# Interface mutations in a minibinder against bacterial tRNA-specific adenosine deaminase

Target, bacterial tRNA-specific adenosine deaminase: MTMNHEYFMRAAIQEALKAYDEGEVPVGAVIVKEGIIIGRGYNRMEHLPDATAHAEIIAISAASSRLESWRLDECTIYVTLEPCLMCMGALMQARISSIIYGASDPRAGAVDSHYYAQEIERTYGYYPSVTPEISAHECANLLTTFFEEKRKKEKS

Starting minibinder, 84 residues: MSELEKLVRRLAARDGLTVEELIERALEFAEEYDGDEVFDDPEGEPPSAVEQLVDLFFYMAKSPEEARRKAREELRKVLEALRR

Structure prediction before any mutation:
């Protein structure tokens, strides 16, 4: 019996659905160590409110609390949308080993869409492994549906 | 040691359960779980060891009945391996 990236991305999508239900941009994340989810989060920027309350930041805080450590080395984050520069910085600070993301973010994505890897690696002394586009279509469809619904609501 | 045995041991340790306690509770929970519910938890807390273990069987299976059958089969093997 084997868990794969799609299994854990499903858990991140379940977090994104919580954001959707709150009227937030539907982004979710889980952090996994040794095959076990140790933290999760979803976007709550509007509801807290807090400009930094991205899924990744909340998941990092939850995982750190569970491990009683700021270090998340040997951990993998699964996130439904490519991390922005803020979240990429937080992940690097936490020493994350691997980033798995769903949908690309051409506007604000800091991993592959706006390439910063050389400078980041020079600054932090390492760079995590990156696996893009796991369950990408499902992750992207959730975002598309959210923004289409929001646009209809604003026009009515 | 099978990958399932390793996972069960790690999950049990994470929640302060024996492997036997985790398996007993997982088999109980599997009878009530239907595979599609989002687990409620304190903000940011991971699902319990029981919830994660059971959800894995339901994710891999074609139906709830198959998930329960596989859970009984495979977790009993883990218990037998402990006694060796």
């Amino acid at each position: 019996m084997t868990m794969n990236h799609e299994y854990f991305m499903r858990a991140a999508i379940q977090e994104a659905l919580k954001a959707y239900d709150e009227g937030e941009v539907p982004v979710g994340a889980v952090i996994v160590k040794e095959g076990i989810i140790i933290g999760r989060g979803y976007n709550r920027m509007e509801h807290l409110p807090d400009a930094t309350a991205h899924a990744e930041i909340i998941a990092i805080s939850a995982a750190s609390s569970r491990l009683e450590s700021w270090r998340l080395d040997e951990c993998t984050i699964y996130v439904t949308l490519e991390p922005c520069l803020m979240c990429m910085g937080a992940l690097m600070q936490a020493r994350i080993s691997s980033i798995i993301y769903g949908a690309s973010d051409p506007r604000a994505g800091a991993v592959d869409s706006h390439y910063y890897a050389q400078e980041i690696e020079r600054t932090y002394g390492y760079y995590p492994s990156v696996t893009p586009e796991i369950s990408a279509h499902e992750c992207a469809n959730l975002l598309t549906t959210f923004f289409e619904e929001k646009r209809k609501k604003e026009k009515s | 040691m099978s990958e399932l045995e390793k996972l069960v041991r790690r999950l049990a340790a994470r929640d302060g359960l024996t492997v036997e306690e985790l398996i007993e509770r997982a088999l109980e929970f599997a009878e009530e779980y239907d595979g599609d519910e989002v687990f409620d938890d304190p903000e940011g807390e991971p699902p319990s060891a029981v919830e994660q273990l059971v959800d894995l069987f339901f994710y891999m299976a074609k139906s709830p009945e198959e998930a329960r059958r596989k859970a009984r089969e495979e977790l009993r093997k883990v218990l037998e391996a402990l006694r060796r």

The target site combines an N-terminal segment and helix (Met1 to Lys18), a loop and strands (Glu34 to Arg44), and a helix bearing Arg66. Hydrophobic Ile36, Ile37 and Ile38 lie among several basic residues. The binder engages this surface through helix 1, a long loop and helix 3.

All structures and binding outcomes here are computational estimates, not measurements. The starting design is the current lead until a variant surpasses it.

## Step 1: Leu11→Thr + Glu45→Thr

Predicted binding is much weaker. In the current lead, binder Leu11 rests on target Ile36, and binder Glu45 forms a salt bridge with target Arg66. Threonine offers less hydrophobic surface and no charge, but the variant has no reliable pose to show which loss matters.

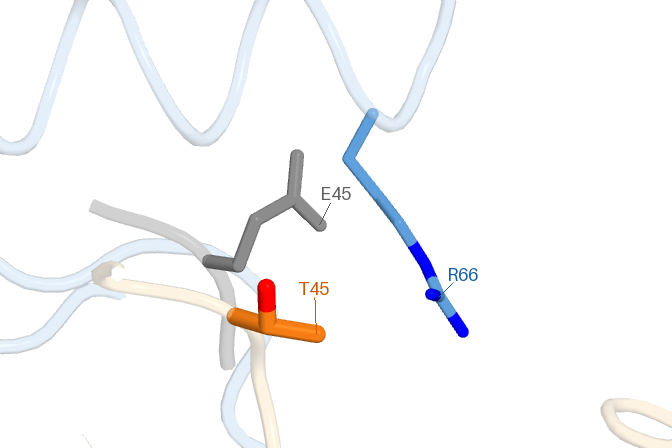
Glu45→Thr near target Arg66, with the old side chain gray, the new one orange and target residues blue. Dashes in these pictures mark polar contacts in a single prediction; the discussion ignores those that don't recur across predictions.

## Step 2: Arg10→Val + Glu45→Lys + Asp55→Ala

Predicted affinity is lower. Binder Arg10 ordinarily hydrogen-bonds to the backbone of target Glu34, while Asp55 engages target Tyr7 and Arg10. Valine and alanine cannot make these side-chain bonds, and binder Lys45 might repel target Arg66, although the new pose is uncertain.

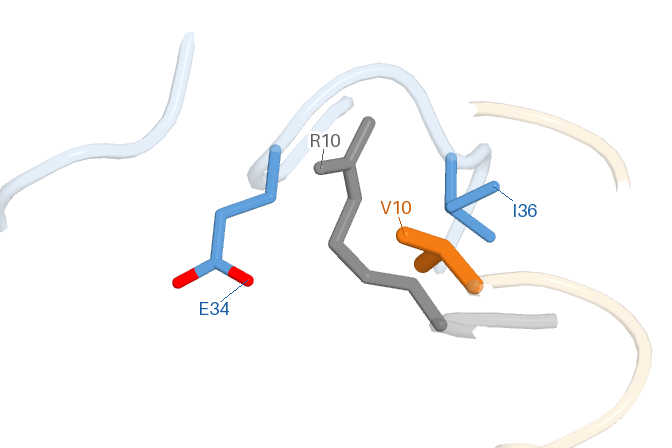
Arg10→Val with target Glu34 and Ile36.

## Step 3: Glu43→Leu + Pro46→Trp + Tyr59→Thr

This combination is predicted to impair binding severely, and no dependable pose emerges. Tryptophan may be too bulky where binder Pro46 fits against target Ile37, Ile38 and Arg66. The variant also removes the ring lying on target Tyr7 and Arg10, and the charge paired with target Arg44.

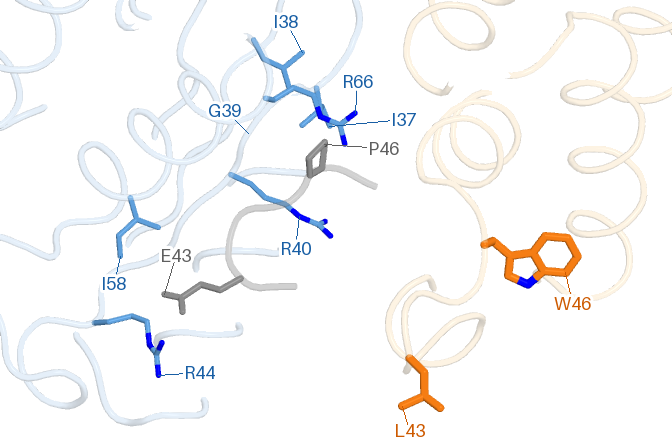
Pro46→Trp and Glu43→Leu, overlaid on the earlier pose, with target Ile37, Ile38, Arg44 and Arg66.

## Step 4: Gly44→Thr + Phe57→Thr

Predicted affinity decreases sharply. Binder Gly44 makes a main-chain hydrogen bond with target Arg40, and binder Phe57 covers target Met1. Threonine could restrict the loop at the first position and offer too little nonpolar surface at the second, but the variant's placement is unresolved.

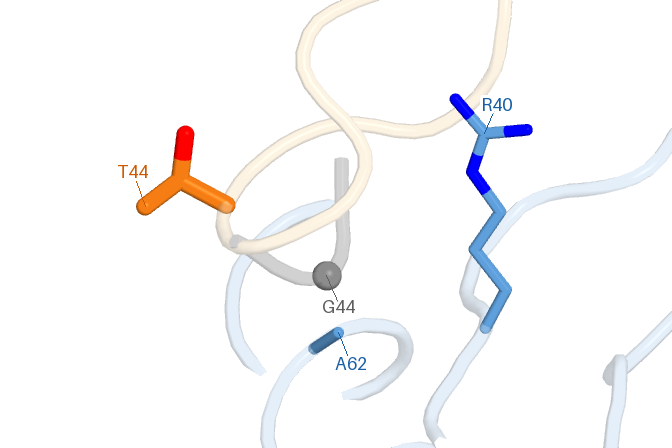
Gly44→Thr, overlaid on the earlier pose, with target Arg40 and Ala62.

## Step 5: Leu11→Ile + Gly35→Asp

The variant is far inferior by the score and cannot be placed with confidence. Isoleucine keeps binder position 11 hydrophobic, but branching near the backbone may fit the helix or target Ile36 poorly. Replacing binder Gly35 could also disturb its backbone hydrogen bond to target Arg10.

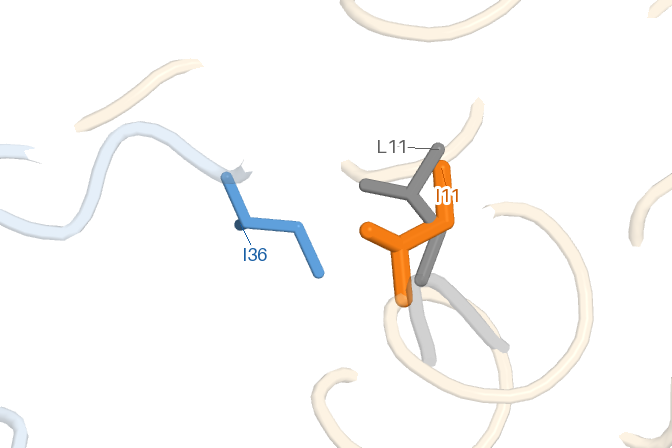
Leu11→Ile, overlaid on the earlier pose, with target Ile36.

## Step 6: Leu7→Glu + Leu11→Val + Phe57→Ile

Predicted binding is far weaker, with no trustworthy pose. These binder positions originally contact target Met3, Ile36 and Met1, respectively. Adding a charge and shrinking the other side chains plausibly erodes this hydrophobic surface.

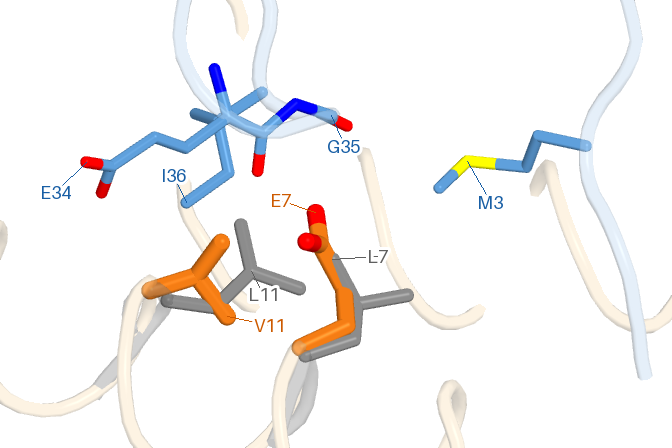
Leu7→Glu and Leu11→Val, overlaid on the earlier pose, with target Met3, Glu34, Gly35 and Ile36.

## Step 7: Glu3→Trp + Phe39→Leu

Predicted affinity decreases. Binder Glu3 has no persistent target contact, and Phe39 only grazes target Lys18 and Arg40. These contacts do not explain the result, and the variant's pose is uncertain.

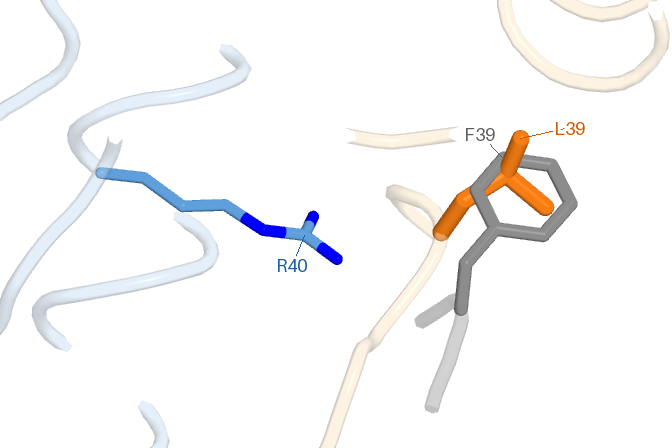
Phe39→Leu, overlaid on the earlier pose, with target Arg40.

## Step 8: Phe39→Gln + Gln52→Asn

The pair is predicted to impair binding greatly and yields no reliable pose. Binder Gln52 lies against target Ile37 and hydrogen-bonds to its backbone, a reach the shorter asparagine may lack. Losing the ring at binder position 39 could also contribute.

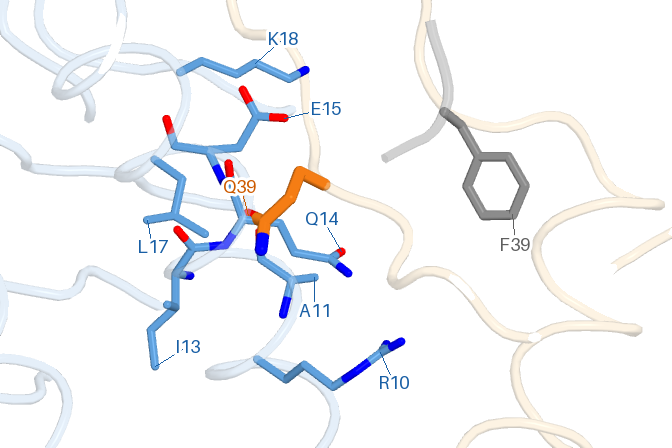
Phe39→Gln, overlaid on the earlier pose, with target Arg10, Ala11, Gln14, Glu15 and Lys18.

## Step 9: Arg14→Phe + Tyr59→Trp

Predicted binding is much stronger, and this variant becomes the current lead. Binder Arg14 contacts target Ile36 and the Ile37 backbone, but holds a positive charge near target Arg66. Phe14 removes that charge, lies against Ile36, Ile38 and Arg66, and hydrogen-bonds to Arg66 through its backbone. Binder Trp59 keeps the contacts with target Tyr7 and Arg10 and extends to Glu6.

Binder Leu4 and Met60 now reach target Met1, while Glu45 and Pro46 lose their contacts with target Arg66. Reduced repulsion and broader packing probably outweigh those losses, although neither mutation is tested alone.

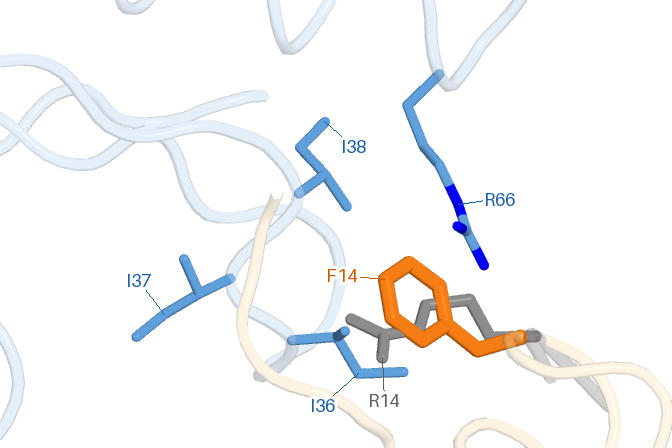
Arg14→Phe with target Ile36, Ile37, Ile38 and Arg66.

## Step 10: Glu43→Tyr + Gly44→Tyr + Gln52→Phe

Predicted affinity is much lower, and the pose is unresolved. Binder Glu43 now only brushes target Ala62, so the other positions appear to have more to lose. Tyrosine may distort the binder Gly44 backbone beside target Arg40, and phenylalanine cannot reproduce the Gln52 hydrogen bond to target Ile37.

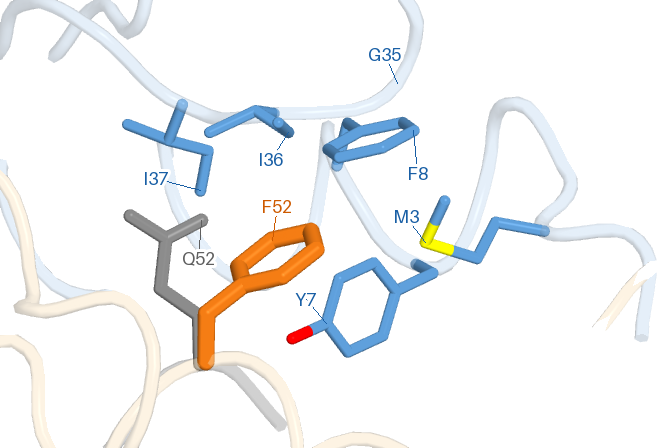
Gln52→Phe with target Met3, Tyr7, Phe8, Gly35, Ile36 and Ile37.

## Step 11: Val38→Glu + Glu43→Val

Predicted binding is essentially unchanged, so the current lead stays. Binder Val43 gains packing against target Tyr42 and Arg44. However, Glu38 gives up the light contact of Val38 with target Gln14 and Lys18, and binder Phe39 loses its backbone bond to target Arg40. These effects may cancel.

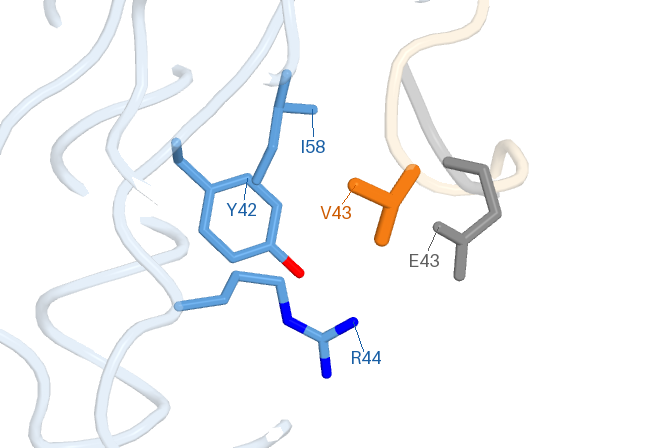
Glu43→Val with target Tyr42, Arg44 and Ile58.

## Step 12: Asp41→Gly + Glu43→Val + Lys62→Ser

Predicted affinity increases substantially, making this the current lead, with the mutations of step 9 retained. Binder Val43 again meets target Tyr42 and Arg44. Gly41 forfeits the Asp41 salt bridge to target Arg40, and binder position 62 makes no lasting contact before or after.

Elsewhere, binder Asp36 gains a salt bridge to target Arg10, and the Glu37 backbone bonds to target Gln14. Glycine may let the loop settle more favorably, but no mutation can be credited individually.

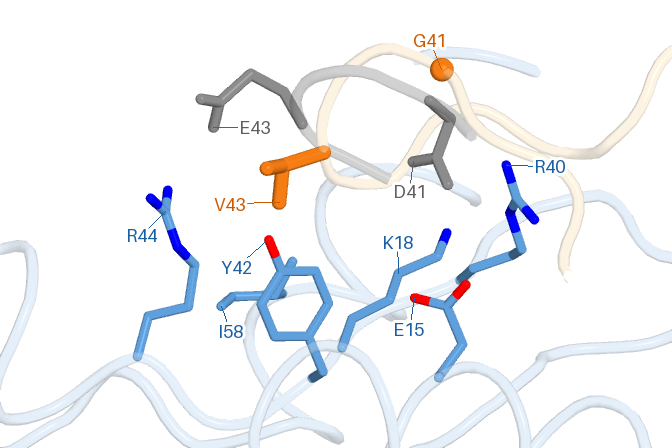
Glu43→Val and Asp41→Gly with target Lys18, Arg40, Tyr42 and Arg44.

## Step 13: Phe14→Arg + Phe39→Pro + Trp59→Tyr

Predicted binding is much weaker. Binder Arg14 returns a positive charge near target Arg66 and loses the hydrophobic packing, while Tyr59 no longer reaches target Glu6. This is consistent with step 9, but Pro39 also loses a backbone bond to target Lys18. The loop's new bonds to target Arg10 and Gln14 disappear, and binder Asp40 pairs with target Lys18 while approaching the like-charged Glu15.

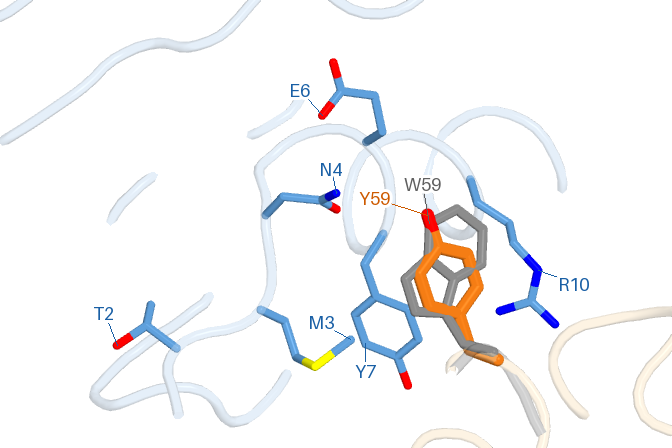
Trp59→Tyr with target Met3, Glu6, Tyr7 and Arg10.

## Step 14: Arg10→Tyr + Asp15→Val + Phe39→Gln

This variant is far inferior by the score. Binder Tyr10 rests on target Glu34 and Ile36 but lacks arginine's hydrogen bond, and Val15 abolishes the Asp15 salt bridge to target Arg66. Binder Gln39 keeps its backbone bond to target Arg40 but not Lys18, and loop contacts with target Arg10 and Gln14 vanish. The added packing apparently cannot compensate.

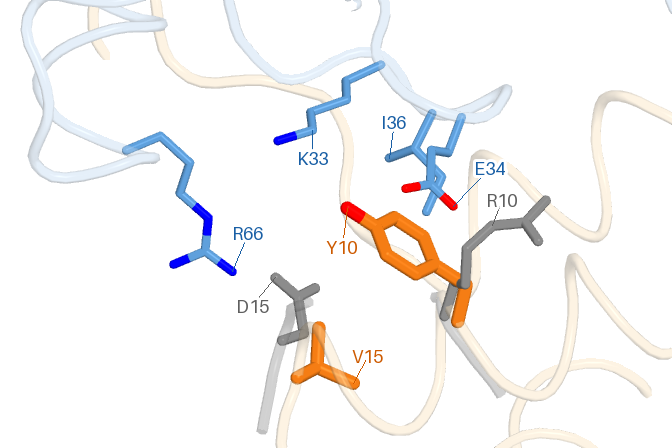
Arg10→Tyr and Asp15→Val with target Lys33, Glu34, Ile36 and Arg66.

## Step 15: Asp15→Gln + Phe39→Tyr

Predicted affinity falls steeply. Neutral Gln15 in the binder only skims target Arg66, suggesting that the aspartate's charge matters. Binder Tyr39 retains the backbone bond to target Lys18 but trades the one to Arg40 for packing. The loop again loses its bonds to target Arg10 and Gln14.

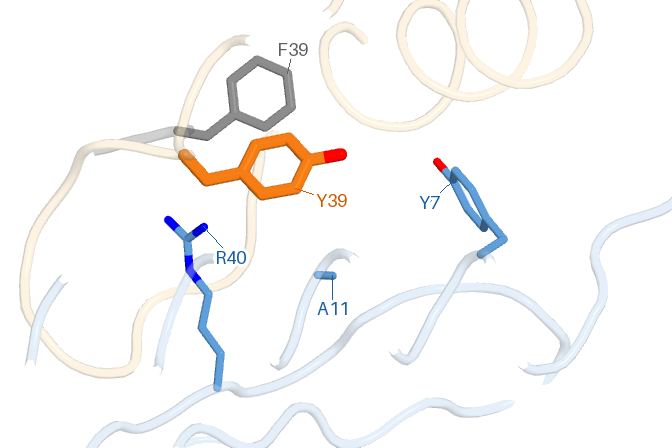
Phe39→Tyr with target Tyr7, Ala11 and Arg40.

## Step 16: Arg10→Lys + Asp36→Thr + Asp55→Asn

These mutations are predicted to impair binding severely. Neutralizing binder Asp36 and Asp55 removes their salt bridges to target Arg10, a likely cause, along with the hydrogen bond to target Tyr7. Binder Lys10 makes only slight contact with target Glu34 and Ile36, and Pro46 shifts from target Ile37 toward Arg66.

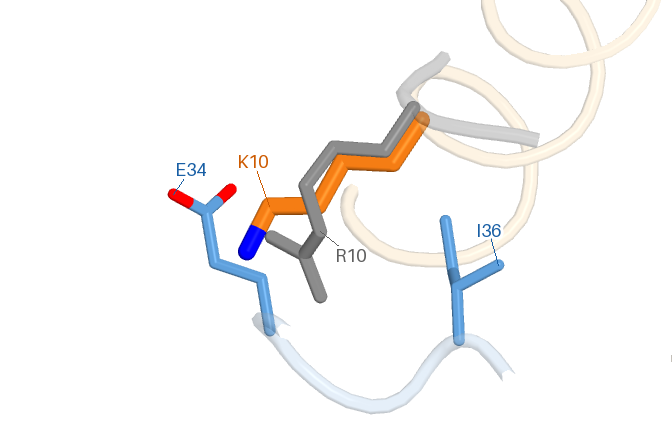
Arg10→Lys with target Glu34 and Ile36.

## Step 17: Leu4→Gly + Glu45→Ile + Met60→Ile

Predicted affinity is far lower. Binder Gly4 and Ile60 scarcely reach target Met1, which Leu4 and Met60 both cover, and glycine may also destabilize helix 1. Binder Ile45 preserves the backbone bond to target Arg40, although the Glu37 bond to target Gln14 is lost. Poorer packing around Met1 is a plausible explanation.

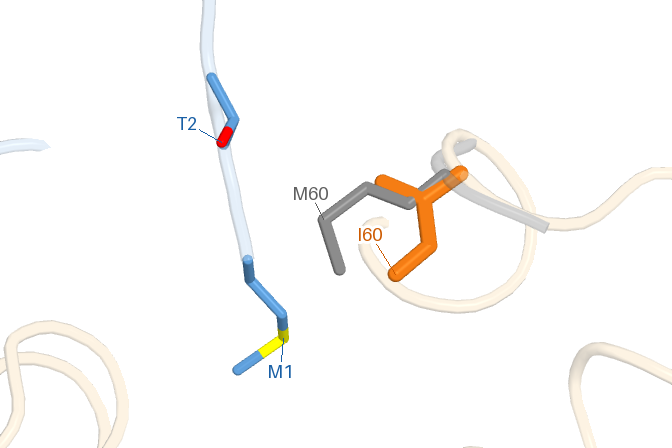
Met60→Ile with target Met1 and Thr2.

## Step 18: Arg10→Lys + Asp36→Gln + Phe39→Tyr

Predicted binding is weaker. Binder Lys10 here forms a salt bridge with target Glu34 in place of arginine's bond to the backbone. Gln36 loses the pairing with target Arg10, Tyr39 loses the backbone bonds to target Lys18 and Arg40, and the loop releases target Gln14. The drop is smaller than in step 16, possibly because binder Asp55 remains.

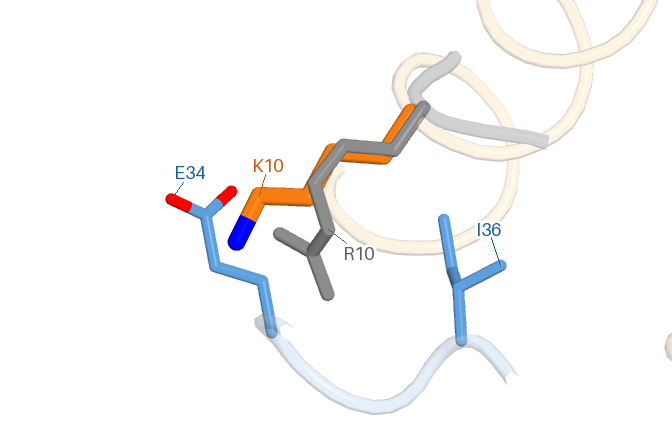
Arg10→Lys with target Glu34 and Ile36.

## Final design and target preferences

The best design comes from step 12 and carries Arg14→Phe + Asp41→Gly + Glu43→Val + Tyr59→Trp + Lys62→Ser. Its predicted binding is much stronger than that of the starting design, and its interface is modelled with confidence.

Final sequence: MSELEKLVRRLAAFDGLTVEELIERALEFAEEYDGDEVFDGPVGEPPSAVEQLVDLFFWMASSPEEARRKAREELRKVLEALRR

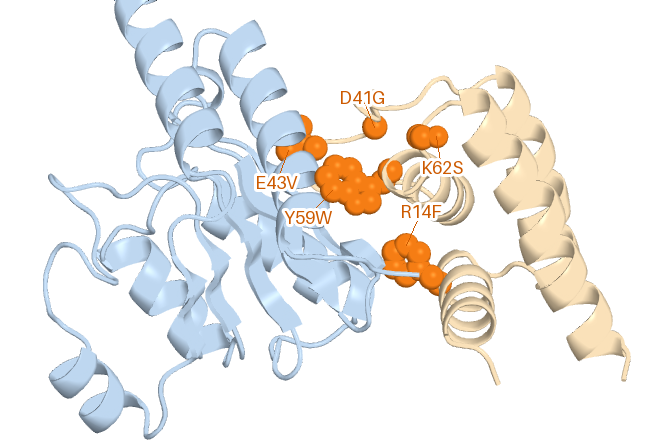
The final complex, with the target pale blue, the binder pale orange and side chains that differ from the start as orange spheres.

Because every step combines mutations, preferences at single positions are inferences. The predictions favor hydrophobic coverage of the target's Ile36 to Ile38 by binder Leu11, Phe14, Pro46 and Pro47, and of target Met1 and Met3 by binder Leu4, Leu7, Leu56, Phe57 and Met60. Binder Trp59 suits target Glu6, Tyr7 and Arg10, while Val43 fits against target Tyr42 and Arg44.

Among polar contacts, they favor binder Asp15 opposite target Arg66, and Asp36 and Asp55 opposite target Arg10. Binder Arg10 and Gln52 supply long hydrogen-bonding side chains that reach the target backbone at Glu34 and Ile37. The binder loop, with Phe39 and glycines at 35, 41 and 44, offers backbone bonds to target Gln14, Lys18 and Arg40.

The predictions disfavor positive charge near target Arg66, neutralizing those aspartates, smaller or β-branched replacements at the binder's contacts with target Met1 and Ile36, and added bulk at binder positions 44 and 46. Not every salt bridge appears necessary, since those of binder Asp41, Glu43 and Glu45 are absent from the best design.